# Side-chain swaps in a minibinder against a Streptomyces I36 peptidase inhibitor

The target, a Streptomyces protein of peptidase inhibitor family I36: MKFTKSTKPGKPGTGKARLRPLAAALLTLSATAALTATGAGTAAADVNQCPPGEFCLWEHSSFTGRFAYSSEPQANVGDHMNDRLTSYWNRTNNWISLYDDSNFSGCLISISPGSRISAIPSWANDLTTSFRPGNFCRWTG

The starting binder, 74 residues long: DEEIIKIQYRKNKLLIVLSKGYEIYVDFKKGNVNVIEPDGTIRLFNLNSKNPELSEEQEEVVKEYKKKYILKNQ

Predicted complex (target, then binder):
Amino acid sequence: MKFTKSTKPGKPGTGKARLRPLAAALLTLSATAALTATGAGTAAADVNQCPPGEFCLWEHSSFTGRFAYSSEPQANVGDHMNDRLTSYWNRTNNWISLYDDSNFSGCLISISPGSRISAIPSWANDLTTSFRPGNFCRWTG
Amino acid sequence: DEEIIKIQYRKNKLLIVLSKGYEIYVDFKKGNVNVIEPDGTIRLFNLNSKNPELSEEQEEVVKEYKKKYILKNQ
């Protein structure tokens, strides 16, 4: 969690400055991810959102739409991202294998370290439910 | 240090609404924890991970409801 500037810790009466960047509207409930991606324009869901060292995935092609990332294997990506992966960036130093079913079942494609793609092949699109480090799938990207 | 504003629990799913537009969504059946940032970014975690971005208070809520889920599903 971070505040806009606020410097160092200890200032007296700095409790106000410890709050975060503002979100224009607080309607960030479950539906908000898709809304913010479209409402804020393209900047909210582009490739620059992806932190170094992470595996990043987007709902739509060209790094747009709902955005998620992870630093660990995911036995199930959960309701928000299940069957939605369309573009990705593997900013890790490891291969990442994508799977159709939870718990690393139904290998789709293994993604090389550092690679990114604006549209995953159609036969693997919108199918990913789990992923983990390793080069385990027949097809690679 | 986002503070808990609201907790909703239904069946196998727990939603913790935090201050500043953050949310924690837990699915006890799938074993997934999503931390949703104010801009809609989703950070993916496994329920059993030792490295979630949760505060002690938030972790205690998750543990409490996990116990409820386990007892209910026996």
């Amino acid at each position: 969690m971070k505040f806009t500037k606020s410097t160092k810790p200890g200032k007296p009466g700095t409790g106000k400055a410890r709050l975060r960047p503002l979100a224009a509207a607080l309607l960030t409930l479950s539906a908000t991810a898709a809304l913010t991606a479209t409402g804020a324009g393209t900047a909210a869901a582009d490739v620059n959102q992806c932190p170094p060292g992470e595996f990043c995935l987007w709902e739509h092609s060209s790094f747009t739409g709902r955005f998620a990332y992870s630093s660990e294997p995911q036995a199930n990506v959960g309701d928000h991202m299940n069957d939605r992966l369309t573009s990705y960036w593997n900013r890790t130093n490891n291969w990442i294998s994508l799977y159709d079913d939870s718990n690393f079942s139904g290998c789709l494609i293994s993604i090389s370290p550092g690679s990114r793609i604006s549209a995953i092949p159609s036969w693997a699109n919108d199918l990913t439910t789990s992923f983990r480090p390793g080069n385990f799938c027949r097809w690679t990207g | 240090d986002e503070e808990i504003i609201k907790i909703q629990y239904r069946k196998n799913k727990l939603l913790i609404v935090l201050s500043k537009g953050y949310e924690i969504y837990v699915d006890f059946k799938k074993g997934n924890v999503n931390v949703i940032e104010p801009d809609g970014t989703i950070r993916l975690f496994n329920l059993n991970s030792k490295n979630p971005e949760l505060s002690e208070e938030q972790e205690e809520v998750v543990k409490e409801y996990k116990k409820k889920y386990i007892l209910k599903n026996q």

The site centers on the target strand running from Phe67 to Ser70 and the following loop, from Glu72 to His80. The binder's fifth strand pairs with that strand through backbone hydrogen bonds from Ile42 and Leu44, while its neighboring strands reach target Asp79 and His80.

Every structure here, and every gain, loss or tie, is a computational estimate rather than a measurement. Each mutant is built on, and compared with, the best sequence so far, called the working design.

## Ile42Val + Leu44Thr

Within the binder, these swaps sharply decrease predicted affinity. Ile42 normally rests against target Arg66, Ala68 and His80, and Leu44 against a patch including Ala68, Val77 and Phe131. Shorter side chains probably leave these surfaces poorly covered, though the mutant cannot be placed reliably enough to tell.

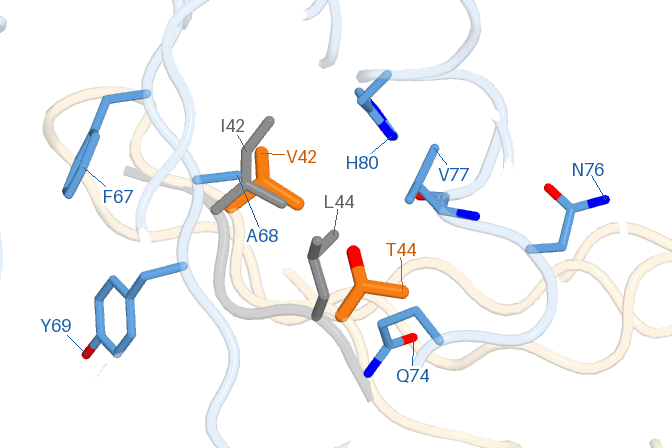
Leu44Thr and Ile42Val overlaid on the earlier pose, with old side chains gray, new ones orange, and target residues, including Ala68, Val77 and His80, blue. Here and below, any dashes link polar atoms that lie close in one sampled model; the text goes by what most predictions agree on, which may be fewer bonds.

## Glu23Asp + Tyr25Gln + Arg43Met + Phe45Gln

In terms of predicted binding, this mutant is a long step backward. It replaces side chains that hydrogen-bond to the target, Tyr25 to Asp79 and Arg43 to Tyr69. It also shortens Glu23, which touches target Leu29, and makes the peripheral Phe45 polar. No dependable complex emerges, and no single swap can be blamed.

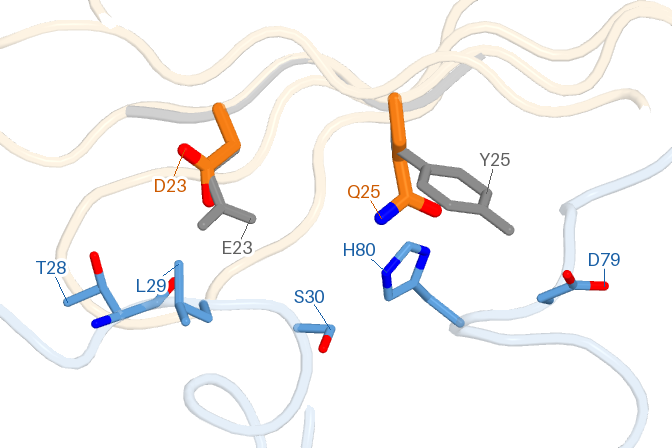
Tyr25Gln and Glu23Asp overlaid on the earlier pose, near target Leu29, Asp79 and His80.

## Pro38Thr

The sequence containing Pro38Thr is predicted to bind about as tightly as before. The binder shifts, but neither proline nor threonine at this loop position makes lasting contact with the target. The working design keeps proline.

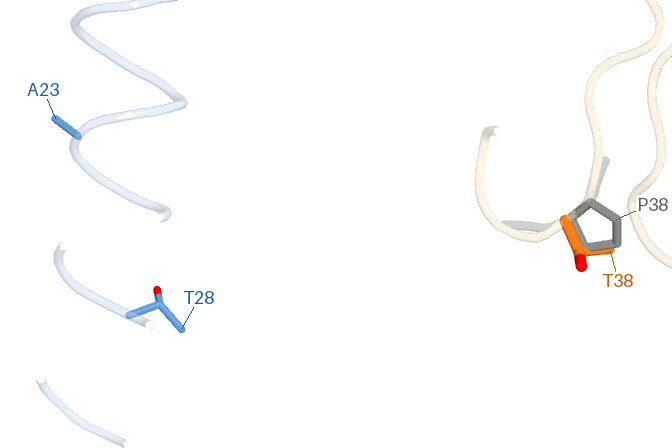
Pro38Thr, with target Ala23 and Thr28.

## Tyr22Lys + Tyr25Ser

This pair seems to leave computed affinity intact and is not adopted. Binder position 22 has no stable target partner. Ser25 loses tyrosine's hydrogen bond to target Asp79 and only grazes His80. As the binder moves, its Asn34 trades a hydrogen bond to target His80 for packing there and a bond to the Val77 backbone, which may compensate.

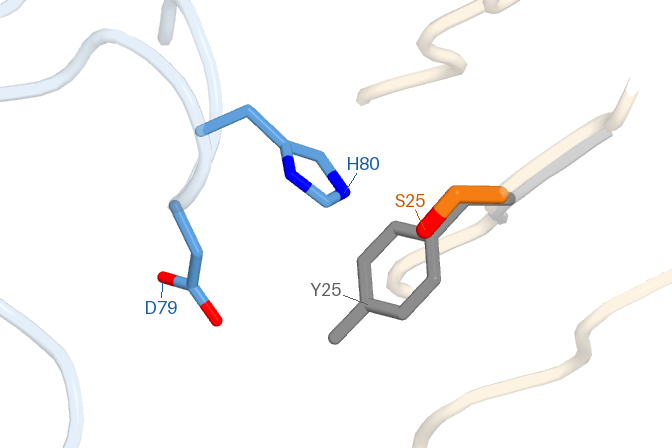
Tyr25Ser, with target Asp79 and His80.

## Lys20Tyr

I'd call Lys20Tyr neutral for predicted binding. An aromatic ring offers surface to bury, but even though the pose changes, this loop tyrosine engages the target no more than lysine does. The starting sequence remains the working design.

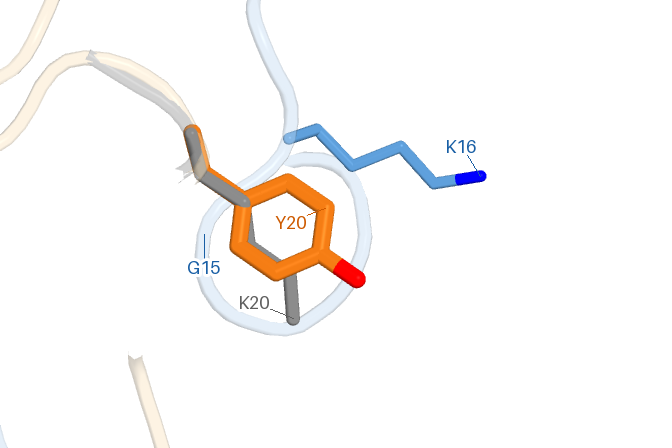
Lys20Tyr, with the old binder overlaid on the new pose, and target Gly15 and Lys16.

## Glu2Leu + Asn34Glu

Together, these swaps increase the binder's predicted affinity, and both enter the working design. Glu34 keeps asparagine's hydrogen bond to target His80 and adds packing against it, while binder Tyr25 settles against target Asp79 in a shifted pose. A longer side chain ending in a carboxylate plausibly suits histidine. Position 2 has no persistent contact either way, but its contribution cannot be separated.

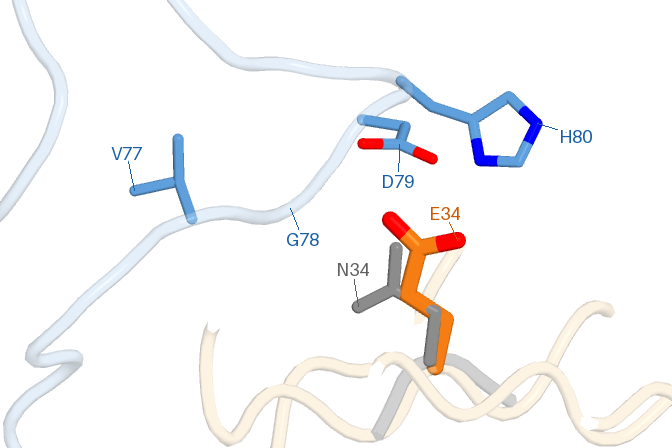
Asn34Glu, with target Val77, Gly78, Asp79 and His80.

## Arg43Tyr + Leu44His + Asn46Tyr + Ser49Lys

For modelled binding, this set is a major retreat from the working design, with no trustworthy placement on the target. The original residues engage target Tyr69, Glu72 and Gln74, among others. Histidine may fit leucine's largely nonpolar niche poorly, and tyrosine may be too bulky for Asn46's spot beside the target loop.

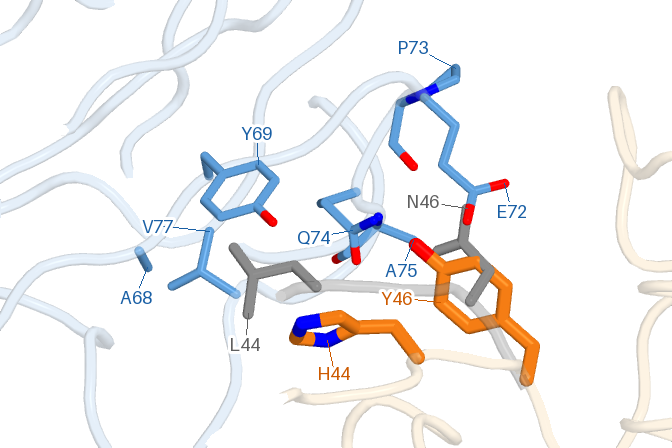
Leu44His and Asn46Tyr overlaid on the earlier pose, near target Ala68, Glu72 and Gln74.

## Asn32Val

The sequence containing Asn32Val is expected to bind more tightly, and it becomes the working design. Asn32 hydrogen-bonds to the backbone of target Asn76 and touches Gly78; valine gives up the bond and lies against both residues. A polar group must shed water to form an interface hydrogen bond, so a compact nonpolar contact may be the better bargain. Valine's preference for strands could also help.

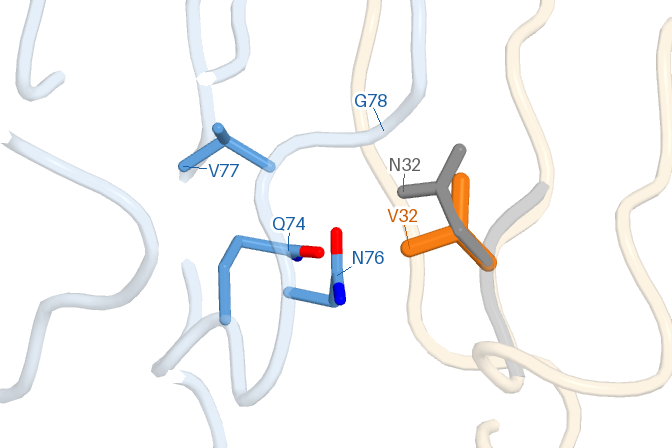
Asn32Val, with the old binder overlaid on the new pose, near target Asn76 and Gly78.

## Leu44Asp + Phe45His

These swaps seem to diminish predicted affinity severely, leaving no credible bound arrangement. Phe45 only skims target Glu72 and Gln74, whereas Leu44 nestles among Ala68, Gln74 and Val77. Burying aspartate's charge there would probably be costly, although His45 may share the blame.

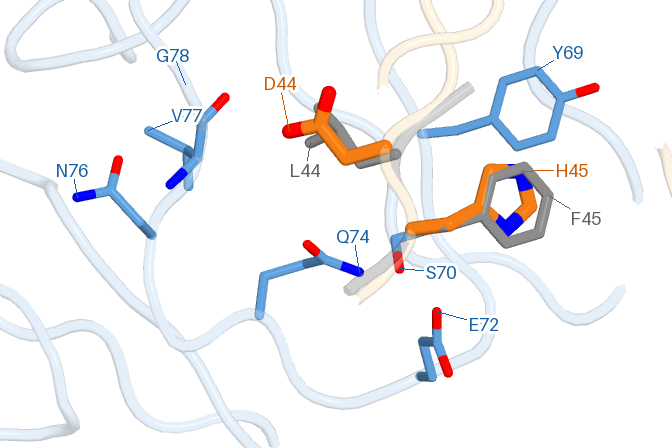
Leu44Asp and Phe45His overlaid on the earlier pose, near target Tyr69, Gln74 and Val77.

## Gln8Glu + Arg10Asp + Val32Asn + Asn46Pro

I'd call this combination a loser for predicted binding. Binder positions 8 and 10 lose touch with target Leu35, and Val32Asn undoes an earlier gain. Pro46 leans on target Glu72 but lacks asparagine's hydrogen bonds to Glu72, Pro73 and Ala75. Proline has no backbone NH to donate, which likely adds to the loss.

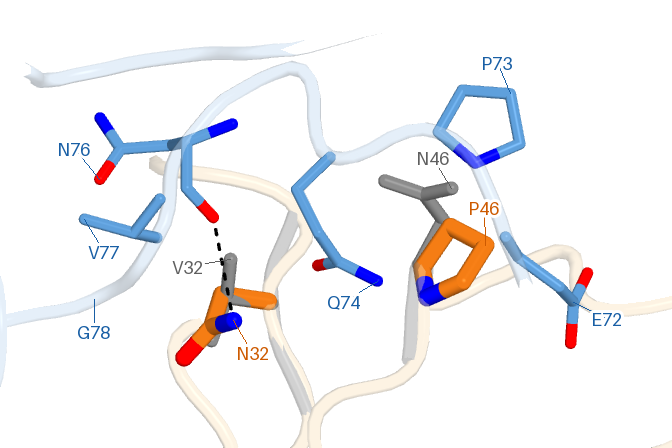
Val32Asn and Asn46Pro, with the old binder overlaid on the new pose, near target Glu72, Pro73 and Asn76.

## Lys13Asn + Phe45Tyr

Within the binder, this double swap decreases computed affinity. Asn13 cannot keep lysine's salt bridge to target Asp79, and binder Tyr25 also loses its bond to that residue. Tyr45 remains as marginal as phenylalanine. A new salt bridge from binder Arg43 to target Glu54 apparently cannot make up the difference.

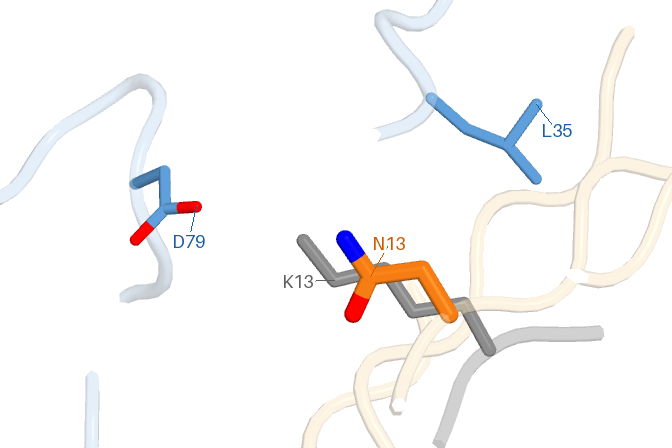
Lys13Asn, with target Leu35 and Asp79.

## Gln8Met + Ile36Asn + Thr41Phe + Asn46Gln

In terms of predicted binding, this mutant falls far behind the working design. Each replaced residue touches the target: Gln8 at Leu35, Ile36 at Gly39 and Ala40, Thr41 at Phe67 and Tyr69, and Asn46 around Glu72. Crowding by Phe41 or a strand weakened by Asn36 could be responsible, but the mutant's position is too uncertain to say.

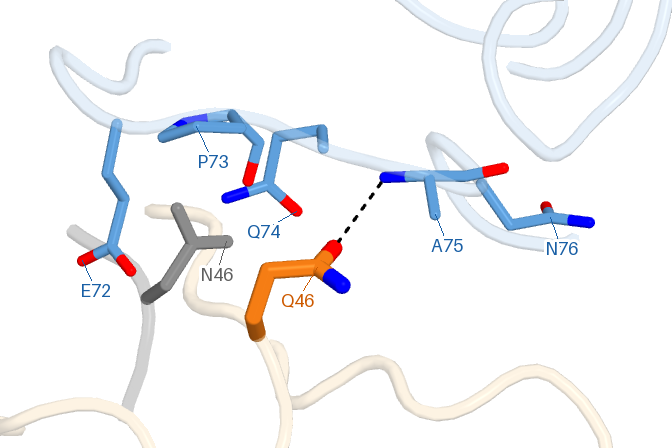
Asn46Gln, with target Glu72, Pro73 and Ala75.

## Lys13Glu

The sequence containing Lys13Glu is predicted to bind more loosely. Glutamate still touches target Leu35, but the salt bridge to Asp79 disappears, as does binder Tyr25's hydrogen bond there. Binder Arg43 again picks up target Glu54. This isolated swap supports the inference that Asp79 favors a positive partner at binder position 13.

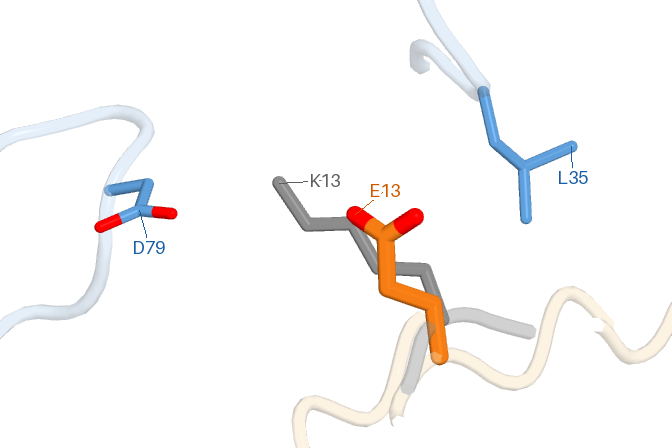
Lys13Glu, with target Leu35 and Asp79.

## Glu57Lys

Glu57Lys seems to leave modelled affinity about where it is, and it is not kept. Neither residue at this position in the binder's helix holds on to the target, which probably explains why reversing the charge matters so little.

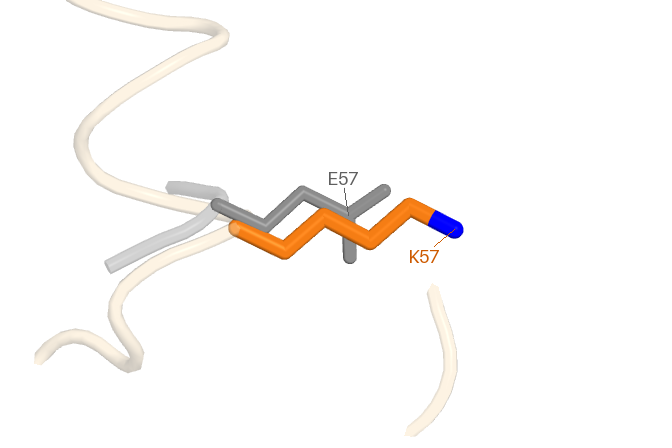
Glu57Lys, with no target residue near enough to draw.

## Tyr22Arg + Glu37Lys + Asn46Ser + Val61Ile

I'd call this set a winner for predicted binding, and all its swaps carry forward. Lys37 hydrogen-bonds to target Tyr69, which glutamate only brushes. Ser46 gives up the bonds to target Pro73 and Ala75 but preserves its backbone bond to Glu72. Positions 22 and 61 make no sustained contact.

The pose shifts, and binder Arg43 pairs with target Glu54, as it also does in both unfavorable Lys13 mutants. The Lys37 bond is a plausible contributor, but the gain belongs to the group.

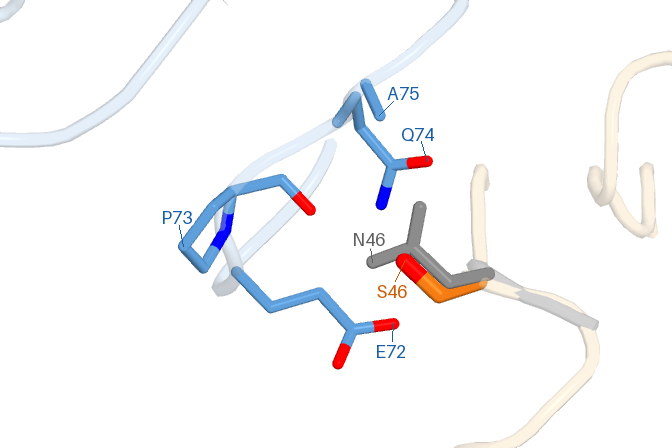
Asn46Ser, with target Glu72, Pro73, Gln74 and Ala75.

## Glu34Asn + Ser46Pro

These swaps greatly decrease the binder's predicted affinity and are discarded. Asn34 still hydrogen-bonds to target His80 but no longer packs against it, and Pro46 touches target Glu72 without the backbone bond. These losses appear to outweigh new packing elsewhere, including binder Leu44 against target Phe131.

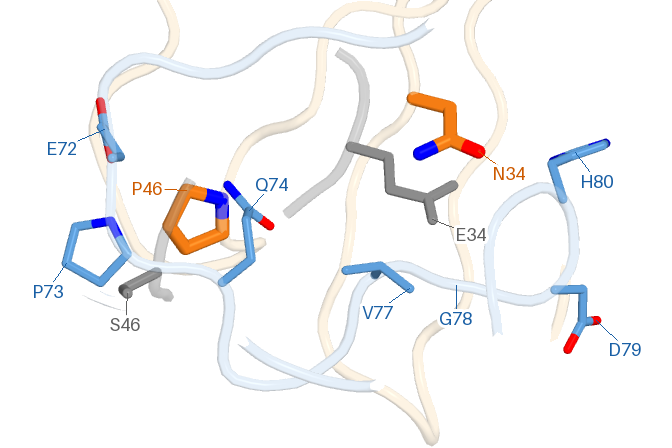
Glu34Asn and Ser46Pro, with target Glu72, Gln74 and His80.

## Glu2Leu + Tyr22Arg + Asn32Val + Asn34Glu + Glu37Lys + Asn46Ser + Val61Ile

The best design overall combines these swaps: DLEIIKIQYRKNKLLIVLSKGREIYVDFKKGVVEVIKPDGTIRLFSLNSKNPELSEEQEEIVKEYKKKYILKNQ

It is predicted to bind far better than the starting sequence, and its interface is modelled with confidence.

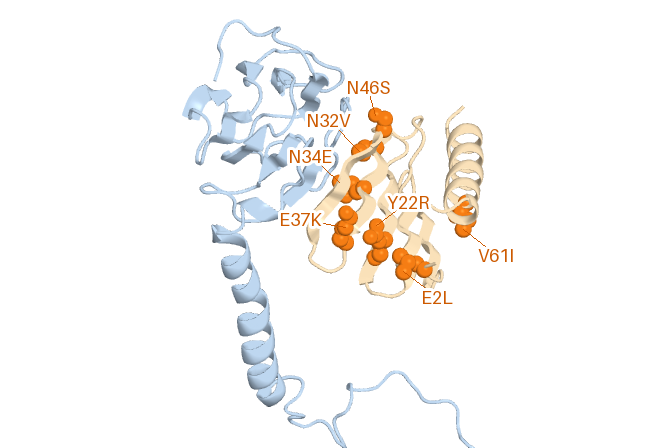
The whole final complex, with the target pale blue, the binder pale orange and side chains that differ from the start as orange spheres.

## What this target wants from a binder

The predictions favor a binder strand paired with target Phe67 and Tyr69, carrying hydrophobic Ile42 and Leu44, with Thr41 and Arg43 lying against Tyr69. Position 46 can be asparagine or serine, both of which keep a backbone bond to target Glu72.

Around that strand, they favor small, nonpolar valine at 32 and lysine at 13, which joins binder Lys30 in pairing with target Asp79. Glutamate at 34 against target His80 and lysine at 37 against target Tyr69 also look suitable, though both arrive alongside other swaps.

The predictions argue against removing the positive charge at 13, placing a polar or charged residue at 44, or introducing proline at 46. The latter two warnings rest on combined swaps, but every mutant carrying either fares worse. Swaps confined to positions without target contacts, such as 20, 38 and 57, offer no computed gain.